User: The target is a transglutaminase-like superfamily protein from Clostridia: MSLGRYFYRYTYLGKQEIRLAVGENGDRAVVYVQCDDPHQAVIQHRQTEDRLYDIVAEGAYMSEREKALFFYEWVYSQVEYDTELKRKTVYEAVMEGRSVCWGHVSAYLMLCRMVGMDCEQVYGGGHAWNRVWIDGGWKHCDITWDKSTGLGRW

The starting binder is a nanobody, numbered sequentially: QVQLVESGGGLVQAGGSLRLSCAASGRTDDILRMGWFRQAPGKEREFVAAIRWFGGSTYYADSVKGRFTISRDNAKNTVYLQMNSLKPEDTAVYYCAARVLDITSSSITLKVYWGQGTQVTVSS

Structure prediction before any mutation:
Amino acid sequence: MSLGRYFYRYTYLGKQEIRLAVGENGDRAVVYVQCDDPHQAVIQHRQTEDRLYDIVAEGAYMSEREKALFFYEWVYSQVEYDTELKRKTVYEAVMEGRSVCWGHVSAYLMLCRMVGMDCEQVYGGGHAWNRVWIDGGWKHCDITWDKSTGLGRW
Amino acid sequence: QVQLVESGGGLVQAGGSLRLSCAASGRTDDILRMGWFRQAPGKEREFVAAIRWFGGSTYYADSVKGRFTISRDNAKNTVYLQMNSLKPEDTAVYYCAARVLDITSSSITLKVYWGQGTQVTVSS
């Protein structure tokens, strides 16, 4: 899997710094991503932000802990796993409702960061998930793994 | 750990009504949704209804829409299933389920907790 293909779909123009925590110990790498179609990327990113701001507004009075749970539930319930293994971007996750692990991880990340919560992408073993800082520590959460256990249909 | 206790099952004639209750206790702070499933003899457990904790949205299996209503009392950590216009095919053991995010020192993990079940029998 090429990290560059995933990250240029985050819709920032030109080269941009993307931080990754690698493995459970949190080793970090800096990856630069170049967009193939920067105009379309900006449009898609703005549409994604607009949609996610509605969700942030719905949770505006929730505590930080409640926001973490609310955003998890939103991504879990509103983004289907893409069994065709094609849809990888946060735009596809948020606006089209379907993605692989990267779109889920990116949607959760954006929601958390929009409210000032510390959240990161974590990558290992060909799989991506999140960690979020709550209750005085990093908590690993893996929405697509939790879906794979058969629990997400209800 | 979350414990779920169902009540309200019983024997009822077709066309009748029952109200099931499910009380959650233990670590209930992180419940995302609660719901009801049912299992008739020799069949797979099937979804009946659910209610989301945030926003209160409700969802129903097609076979019960218009007849069953799920509701909640957050102060008591309790959900209810009002079952009207009952049919013999509604006969089953009804299980309460809670979808919970367990937060530990290092992780947030999705878990589903189940009750012991309550028998509903609808006679013709």
């Amino acid at each position: 899997m090429s990290l560059g293909r995933y990250f240029y779909r985050y819709t920032y123009l030109g080269k941009q710094e993307i931080r990754l925590a690698v493995g459970e110990n949190g080793d970090r790498a800096v990856v630069y991503v170049q967009c193939d179609d920067p105009h379309q990327a900006v449009i898609q990113h703005r549409q994604t932000e607009d949609r996610l701001y509605d969700i942030v507004a719905e949770g505006a009075y929730m505590s930080e802990r409640e926001k973490a749970l609310f955003f998890y539930e939103w991504v879990y319930s509103q983004v289907e796993y893409d069994t065709e293994l094609k849809r990888k971007t946060v735009y596809e996750a948020v606006m089209e409702g379907r993605s692989v692990c990267w779109g889920h991880v990116s949607a959760y990340l954006m929601l958390c960061r929009m409210v000032g919560m510390d959240c990161e992408q974590v990558y290992g073993g060909g799989h991506a998930w999140n960690r979020v800082w709550i209750d005085g520590g990093w908590k690993h959460c893996d929405i697509t793994w939790d879906k794979s256990t058969g629990l997400g249909r209800w | 750990q979350v414990q779920l206790v169902e009540s309200g099952g019983g024997l009822v004639q077709a066309g009748g009504s029952l109200r099931l209750s499910c009380a959650a206790s233990g670590r209930t702070d992180d419940i995302l949704r609660m719901g009801w499933f049912r299992q008739a003899p020799g069949k797979e457990r099937e979804f009946v209804a659910a209610i989301r904790w945030f926003g209160g949205s409700t969802y129903y299996a097609d076979s019960v829409k218009g007849r069953f209503t799920i509701s909640r009392d957050n102060a008591k950590n309790t959900v209810y299933l009002q079952m009207n216009s009952l049919k013999p095919e509604d006969t089953a053991v009804y299980y309460c389920a809670a979808r919970v995010l367990d937060i530990t020192s290092s992780s947030i993990t999705l878990k589903v907790y189940w009750g012991q079940g309550t028998q509903v029998t609808v006679s013709s």

How does it sit?

Model: Binder CDR1 and CDR2 meet the target helix carrying R65, L69 and E73. CDR3 pairs its backbone with the target strand at H140 and reaches Y76 and D146. Target W154 nestles among binder R33, F37, F47 and R99. All structures and outcomes here are computed, with none confirmed by experiment.

User: Binder R33 salt-bridges target E73 and holds W154, F54 covers target M62, L69 and F70, and S107 grazes the strand. Would R33→L, F54→G and S107→N hurt predicted binding?

Model: Yes, badly. No reliable pose emerges. Losing both a charge pair and an aromatic surface probably costs too much.

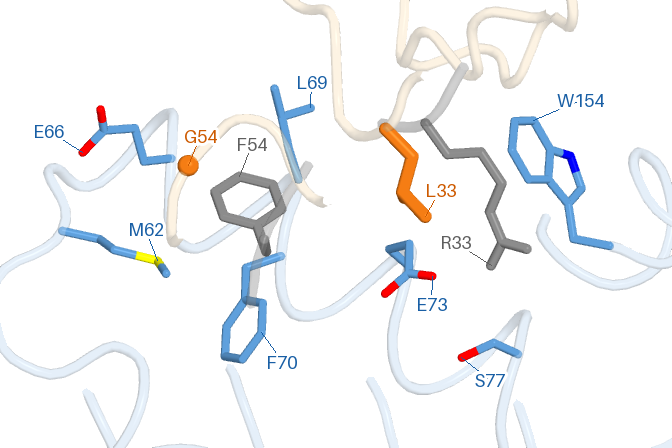
R33→L and F54→G near target L69, F70, E73 and W154, with old side chains gray, new ones orange and target residues blue. Each close-up shows one of several predicted models, with close polar atoms joined by dashes; some don't hold up in repeat predictions, and the text doesn't count them.

User: Binder R52 hydrogen-bonds to target S77. Do R52→S and S107→T leave predicted affinity intact?

Model: It actually increases, making this variant the reference. Both new residues barely reach the target, so contacts don't explain the gain, but R52's bond looks dispensable.

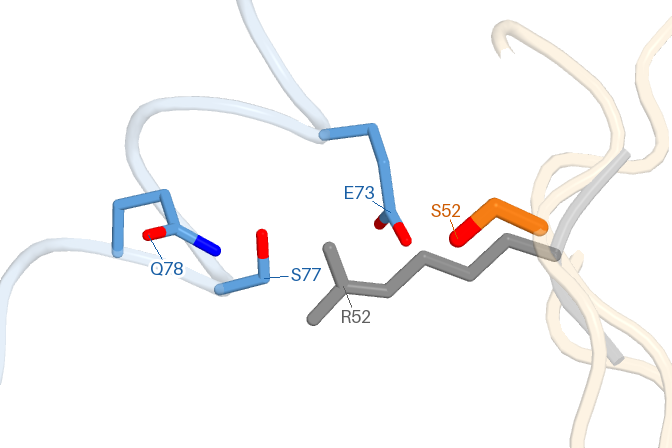
R52→S near target E73, S77 and Q78.

User: Binder A97 touches target W154, L101 lies against L69 and Y72, and I103 against K139. With A97→K, L101→G and I103→L, would modelled binding suffer?

Model: Yes, it would. K97 bonds to target W154's backbone and L103 gains contacts, but G101 only brushes L69. The lost hydrophobic cover may outweigh those gains.

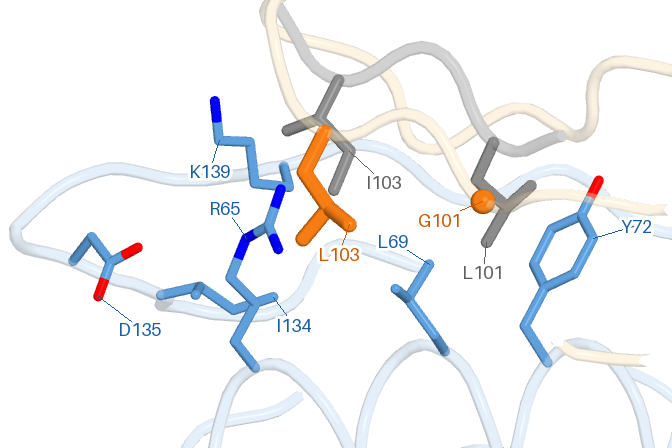
I103→L and L101→G near target R65, L69, Y72 and K139.

User: Binder G35 grazes target W154, and S106 pairs backbones with H140. How do G35→S and S106→L change binding in the prediction?

Model: They erode it. The pairing survives, but binder F37 and A97 lose target W154, suggesting that the tryptophan's seat is disturbed.

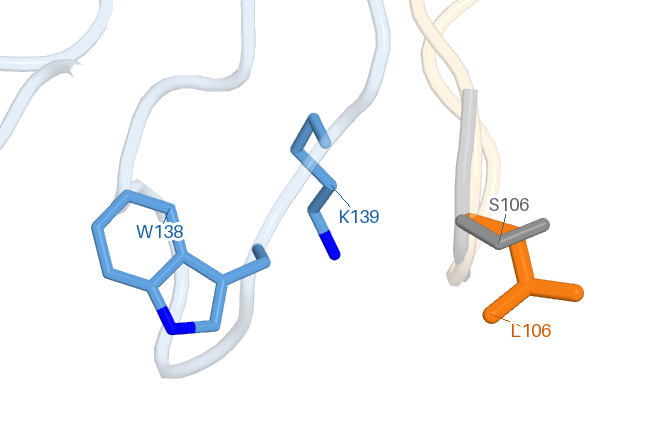
S106→L near target W138 and K139.

User: Binder D30 salt-bridges target R65, while R33 and F54 grip E73 and the helix's hydrophobic patch. What's the predicted effect of D30→N, R33→M and F54→N?

Model: Strongly negative, with no dependable pose. Two salt bridges and an aromatic ring go together, so the blame can't be divided.

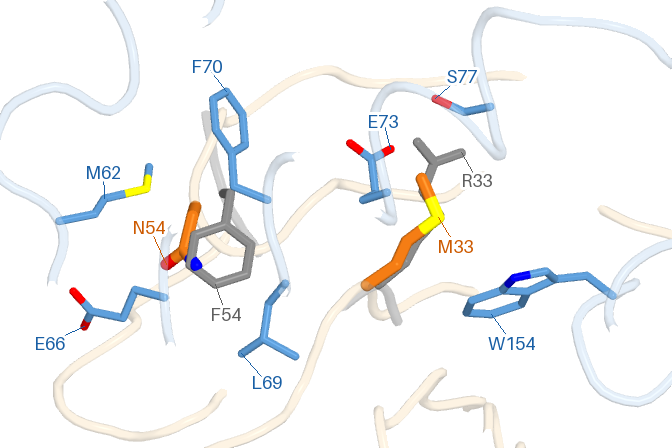
F54→N and R33→M near target L69, F70, E73 and W154.

User: Binder L32 rests on target L69, Y72 and E73, I103 touches K139, and T104's backbone bonds to K139. Is predicted binding better after L32→K, I103→M and T104→F?

Model: No, it's worse. M103 gains contacts, but K32 loses target Y72 and F104 loses the bond. Lysine may suit this largely hydrophobic spot poorly.

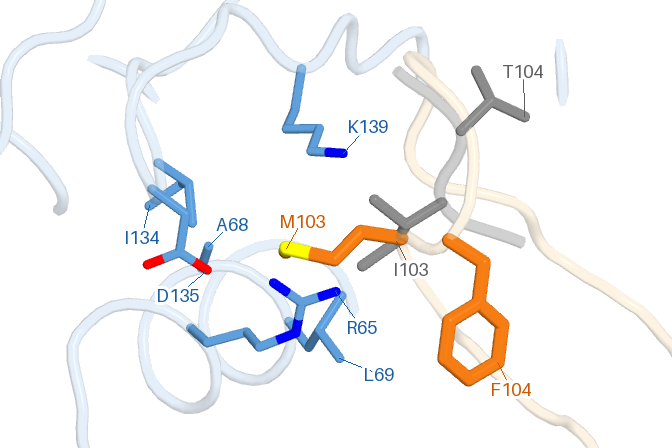
I103→M and T104→F near target R65, L69, I134 and K139.

User: Binder R99 engages target E73, Y76 and W154, I103 touches K139, and I108 lies on K139 and C141. Would R99→H, I103→V and I108→R hurt modelled binding?

Model: Yes, severely, leaving no trustworthy pose. Histidine lacks arginine's reach, and R108 probably puts a charge where hydrophobic packing is needed.

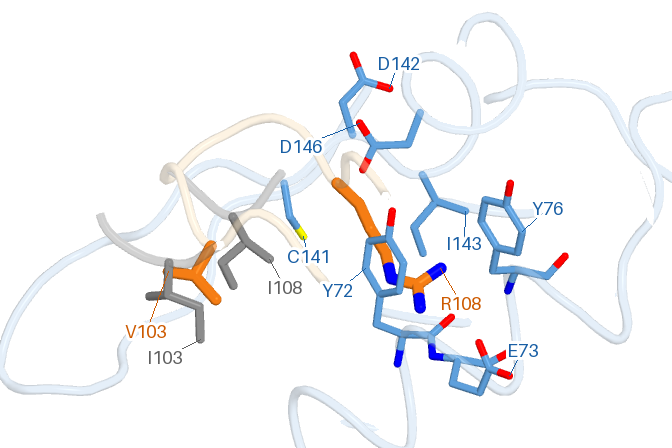
I108→R and I103→V laid onto the reference's pose, near target Y72, Y76, C141 and D146.

User: Binder S52 grazes target E73, while S106 and I108 pair backbones with H140. Do S52→I, S106→T and I108→L leave predicted affinity intact?

Model: It actually rises, and this becomes the reference. I52 packs against target E73, L108 adds I134, and both backbone pairings persist. Fuller packing is a plausible reason, though no mutation is isolated.

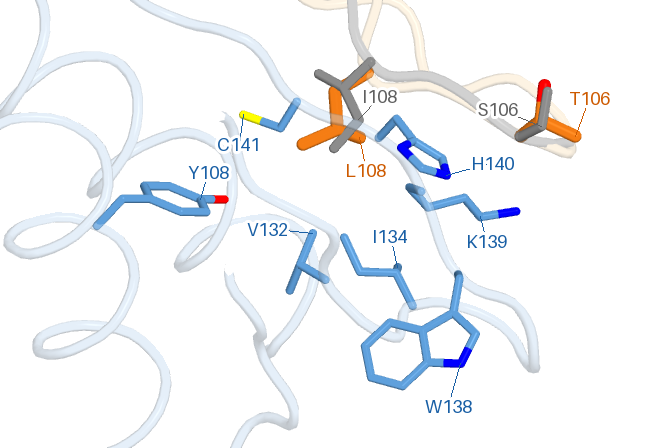
I108→L and S106→T near target I134, K139, H140 and C141.

User: Binder I52 touches target E73, T107 skims the strand, and L110 sits against Y72 and D146. With I52→P, T107→S and L110→Q, would modelled binding suffer?

Model: Yes, greatly. Q110 hydrogen-bonds to target Y72, but P52 nearly loses E73. The tyrosines may prefer a nonpolar neighbour, and proline may distort CDR2.

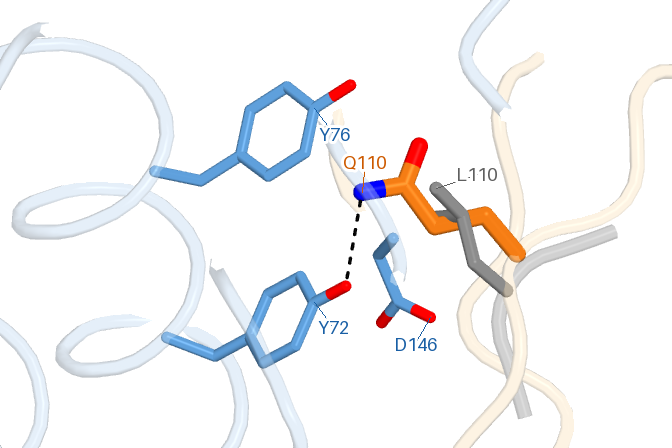
L110→Q near target Y72, Y76 and D146.

User: Binder T104 and T106 make backbone bonds to target K139 and H140, which T107 skims. How do T104→S, T106→S and T107→G change predicted binding?

Model: They weaken it. S106 stays paired, but binder positions 104 and 105 lose their bonds to target K139. Smaller residues probably leave the loop too flexible.

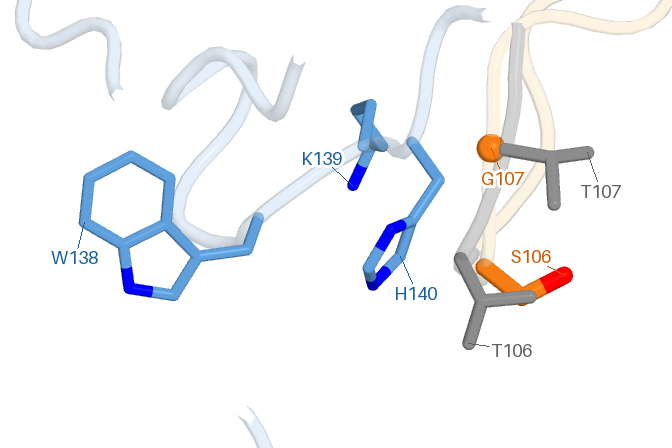
T106→S and T107→G near target W138, K139 and H140.

User: Binder I52 contacts target E73, and L110 contacts Y72 and D146. What's the predicted effect of I52→L and L110→K?

Model: Strongly negative. L52 keeps its contact, and K110 hydrogen-bonds to target Y76 and the backbones of D146 and T149, but leaves Y72. Those bonds may not repay the cost of burying a charge.

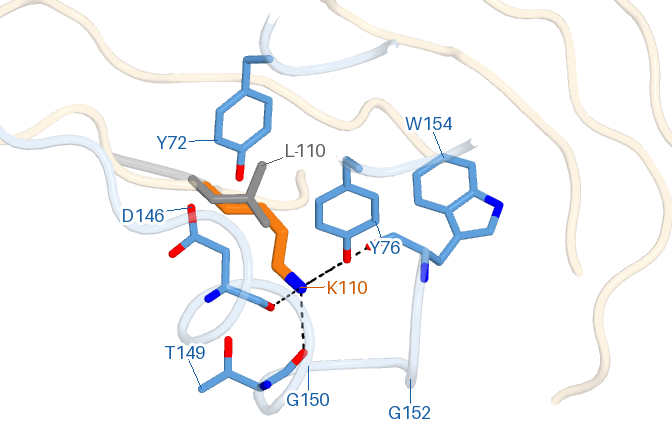
L110→K near target Y72, Y76, D146 and T149.

User: Binder R99 bonds to target Y76 and lies against it and W154, while S105's backbone bonds to K139. Is modelled binding better after R99→I and S105→W?

Model: No, far worse. W105 keeps its bond, but I99 loses target Y76, and binder V112 loses W154. Arginine's length and polar tip probably help span the two rings.

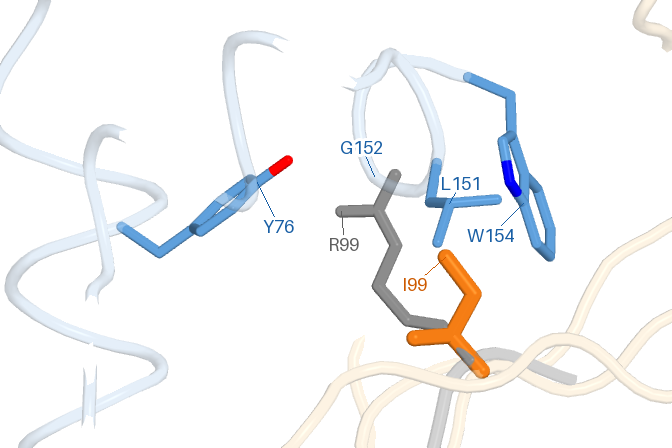
R99→I near target Y76, L151 and W154.

User: Binder L32 covers target L69 and Y72, R33 links E73 and W154, and A50 grazes W154. Would L32→I, R33→Y and A50→L hurt predicted binding?

Model: Yes, heavily, and no convincing pose remains. Tyrosine cannot make the salt bridge, and extra bulk may crowd target W154.

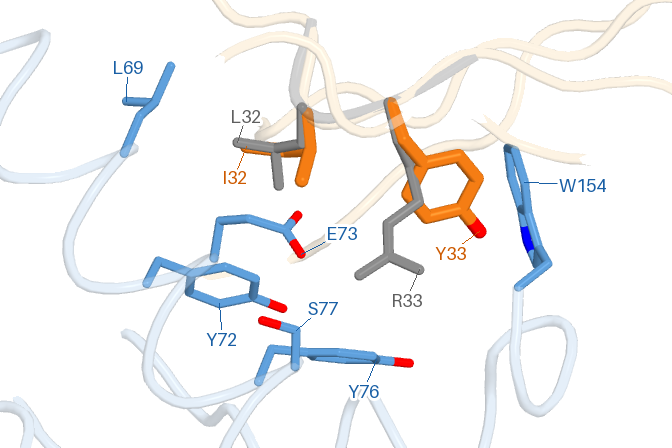
L32→I and R33→Y laid onto the reference's pose, near target L69, Y72, E73 and W154.

User: Binder W53, T109 and K111 have no consistent target contacts. Do W53→R, T109→V and K111→R leave predicted affinity intact?

Model: It actually improves, giving a new reference. R53 salt-bridges target E66, V109 stays clear, and R111 brushes L151. The added charge pair is the likeliest cause, though it isn't tested alone.

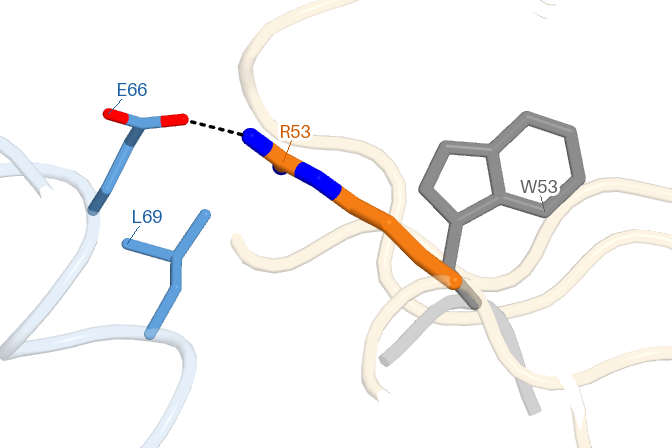
W53→R near target E66 and L69.

User: Binder R33 holds target E73, S77 and W154, I52 touches E73, and L110 fits among Y72, Y76, D146 and L151. With R33→L, I52→L and L110→E, would modelled binding suffer?

Model: Yes, drastically, with no credible pose. R33's polar bonds become impossible, and E110 would probably repel target D146.

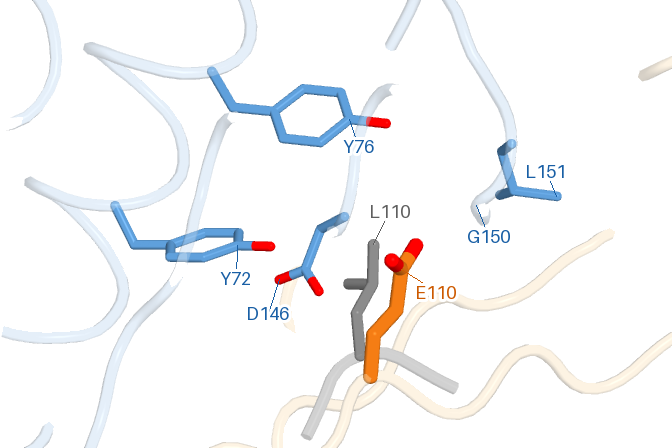
L110→E near target Y72, Y76, D146 and L151.

User: Binder L32 lies on target L69 and Y72, and L108 on I134, K139 and C141. How do L32→E and L108→Y change predicted binding?

Model: They erode it sharply, and the pose becomes uncertain. E32 would bring negative charge near target E73, and tyrosine may be too large at 108.

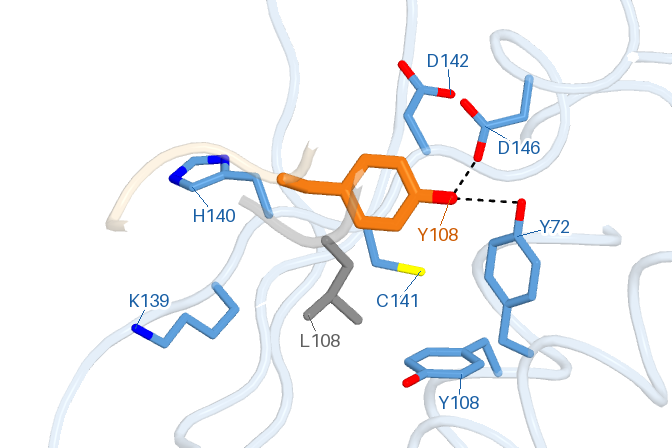
L108→Y near target Y72, K139, H140 and C141.

User: Which design is best overall?

Model: The reference carrying R52→I, W53→R, S106→T, S107→T, I108→L, T109→V and K111→R. It has a confident pose and is predicted to bind far better than the start: QVQLVESGGGLVQAGGSLRLSCAASGRTDDILRMGWFRQAPGKEREFVAAIIRFGGSTYYADSVKGRFTISRDNAKNTVYLQMNSLKPEDTAVYYCAARVLDITSTTLVLRVYWGQGTQVTVSS

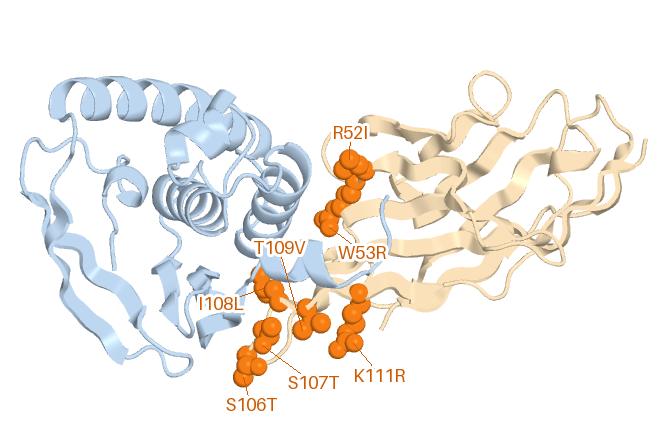
The final complex, with the target pale blue, the binder pale orange and side chains that differ from the start as orange spheres.

User: What does this target want from a binder?

Model: The predictions favor complementary charges along the helix: binder R33 for target E73, R53 for E66 and D30 for R65. Between them, they favor hydrophobic cover from binder L32, F54 and L101 around target L69, with I52 against E73. Binder R99 spans target Y76 and W154, while F37 and F47 cradle that tryptophan.

In CDR3, they favor backbone bonds to target K139 and H140, threonines at binder 104, 106 and 107, an aliphatic residue at 108, and leucine at 110 beside the target's tyrosines.

They disfavor replacing binder R33 or R99, stripping F54's ring, putting charge at 32, 108 or 110, and trading L110's packing for hydrogen bonds. Every variant combines mutations, so these single-position preferences remain inferences.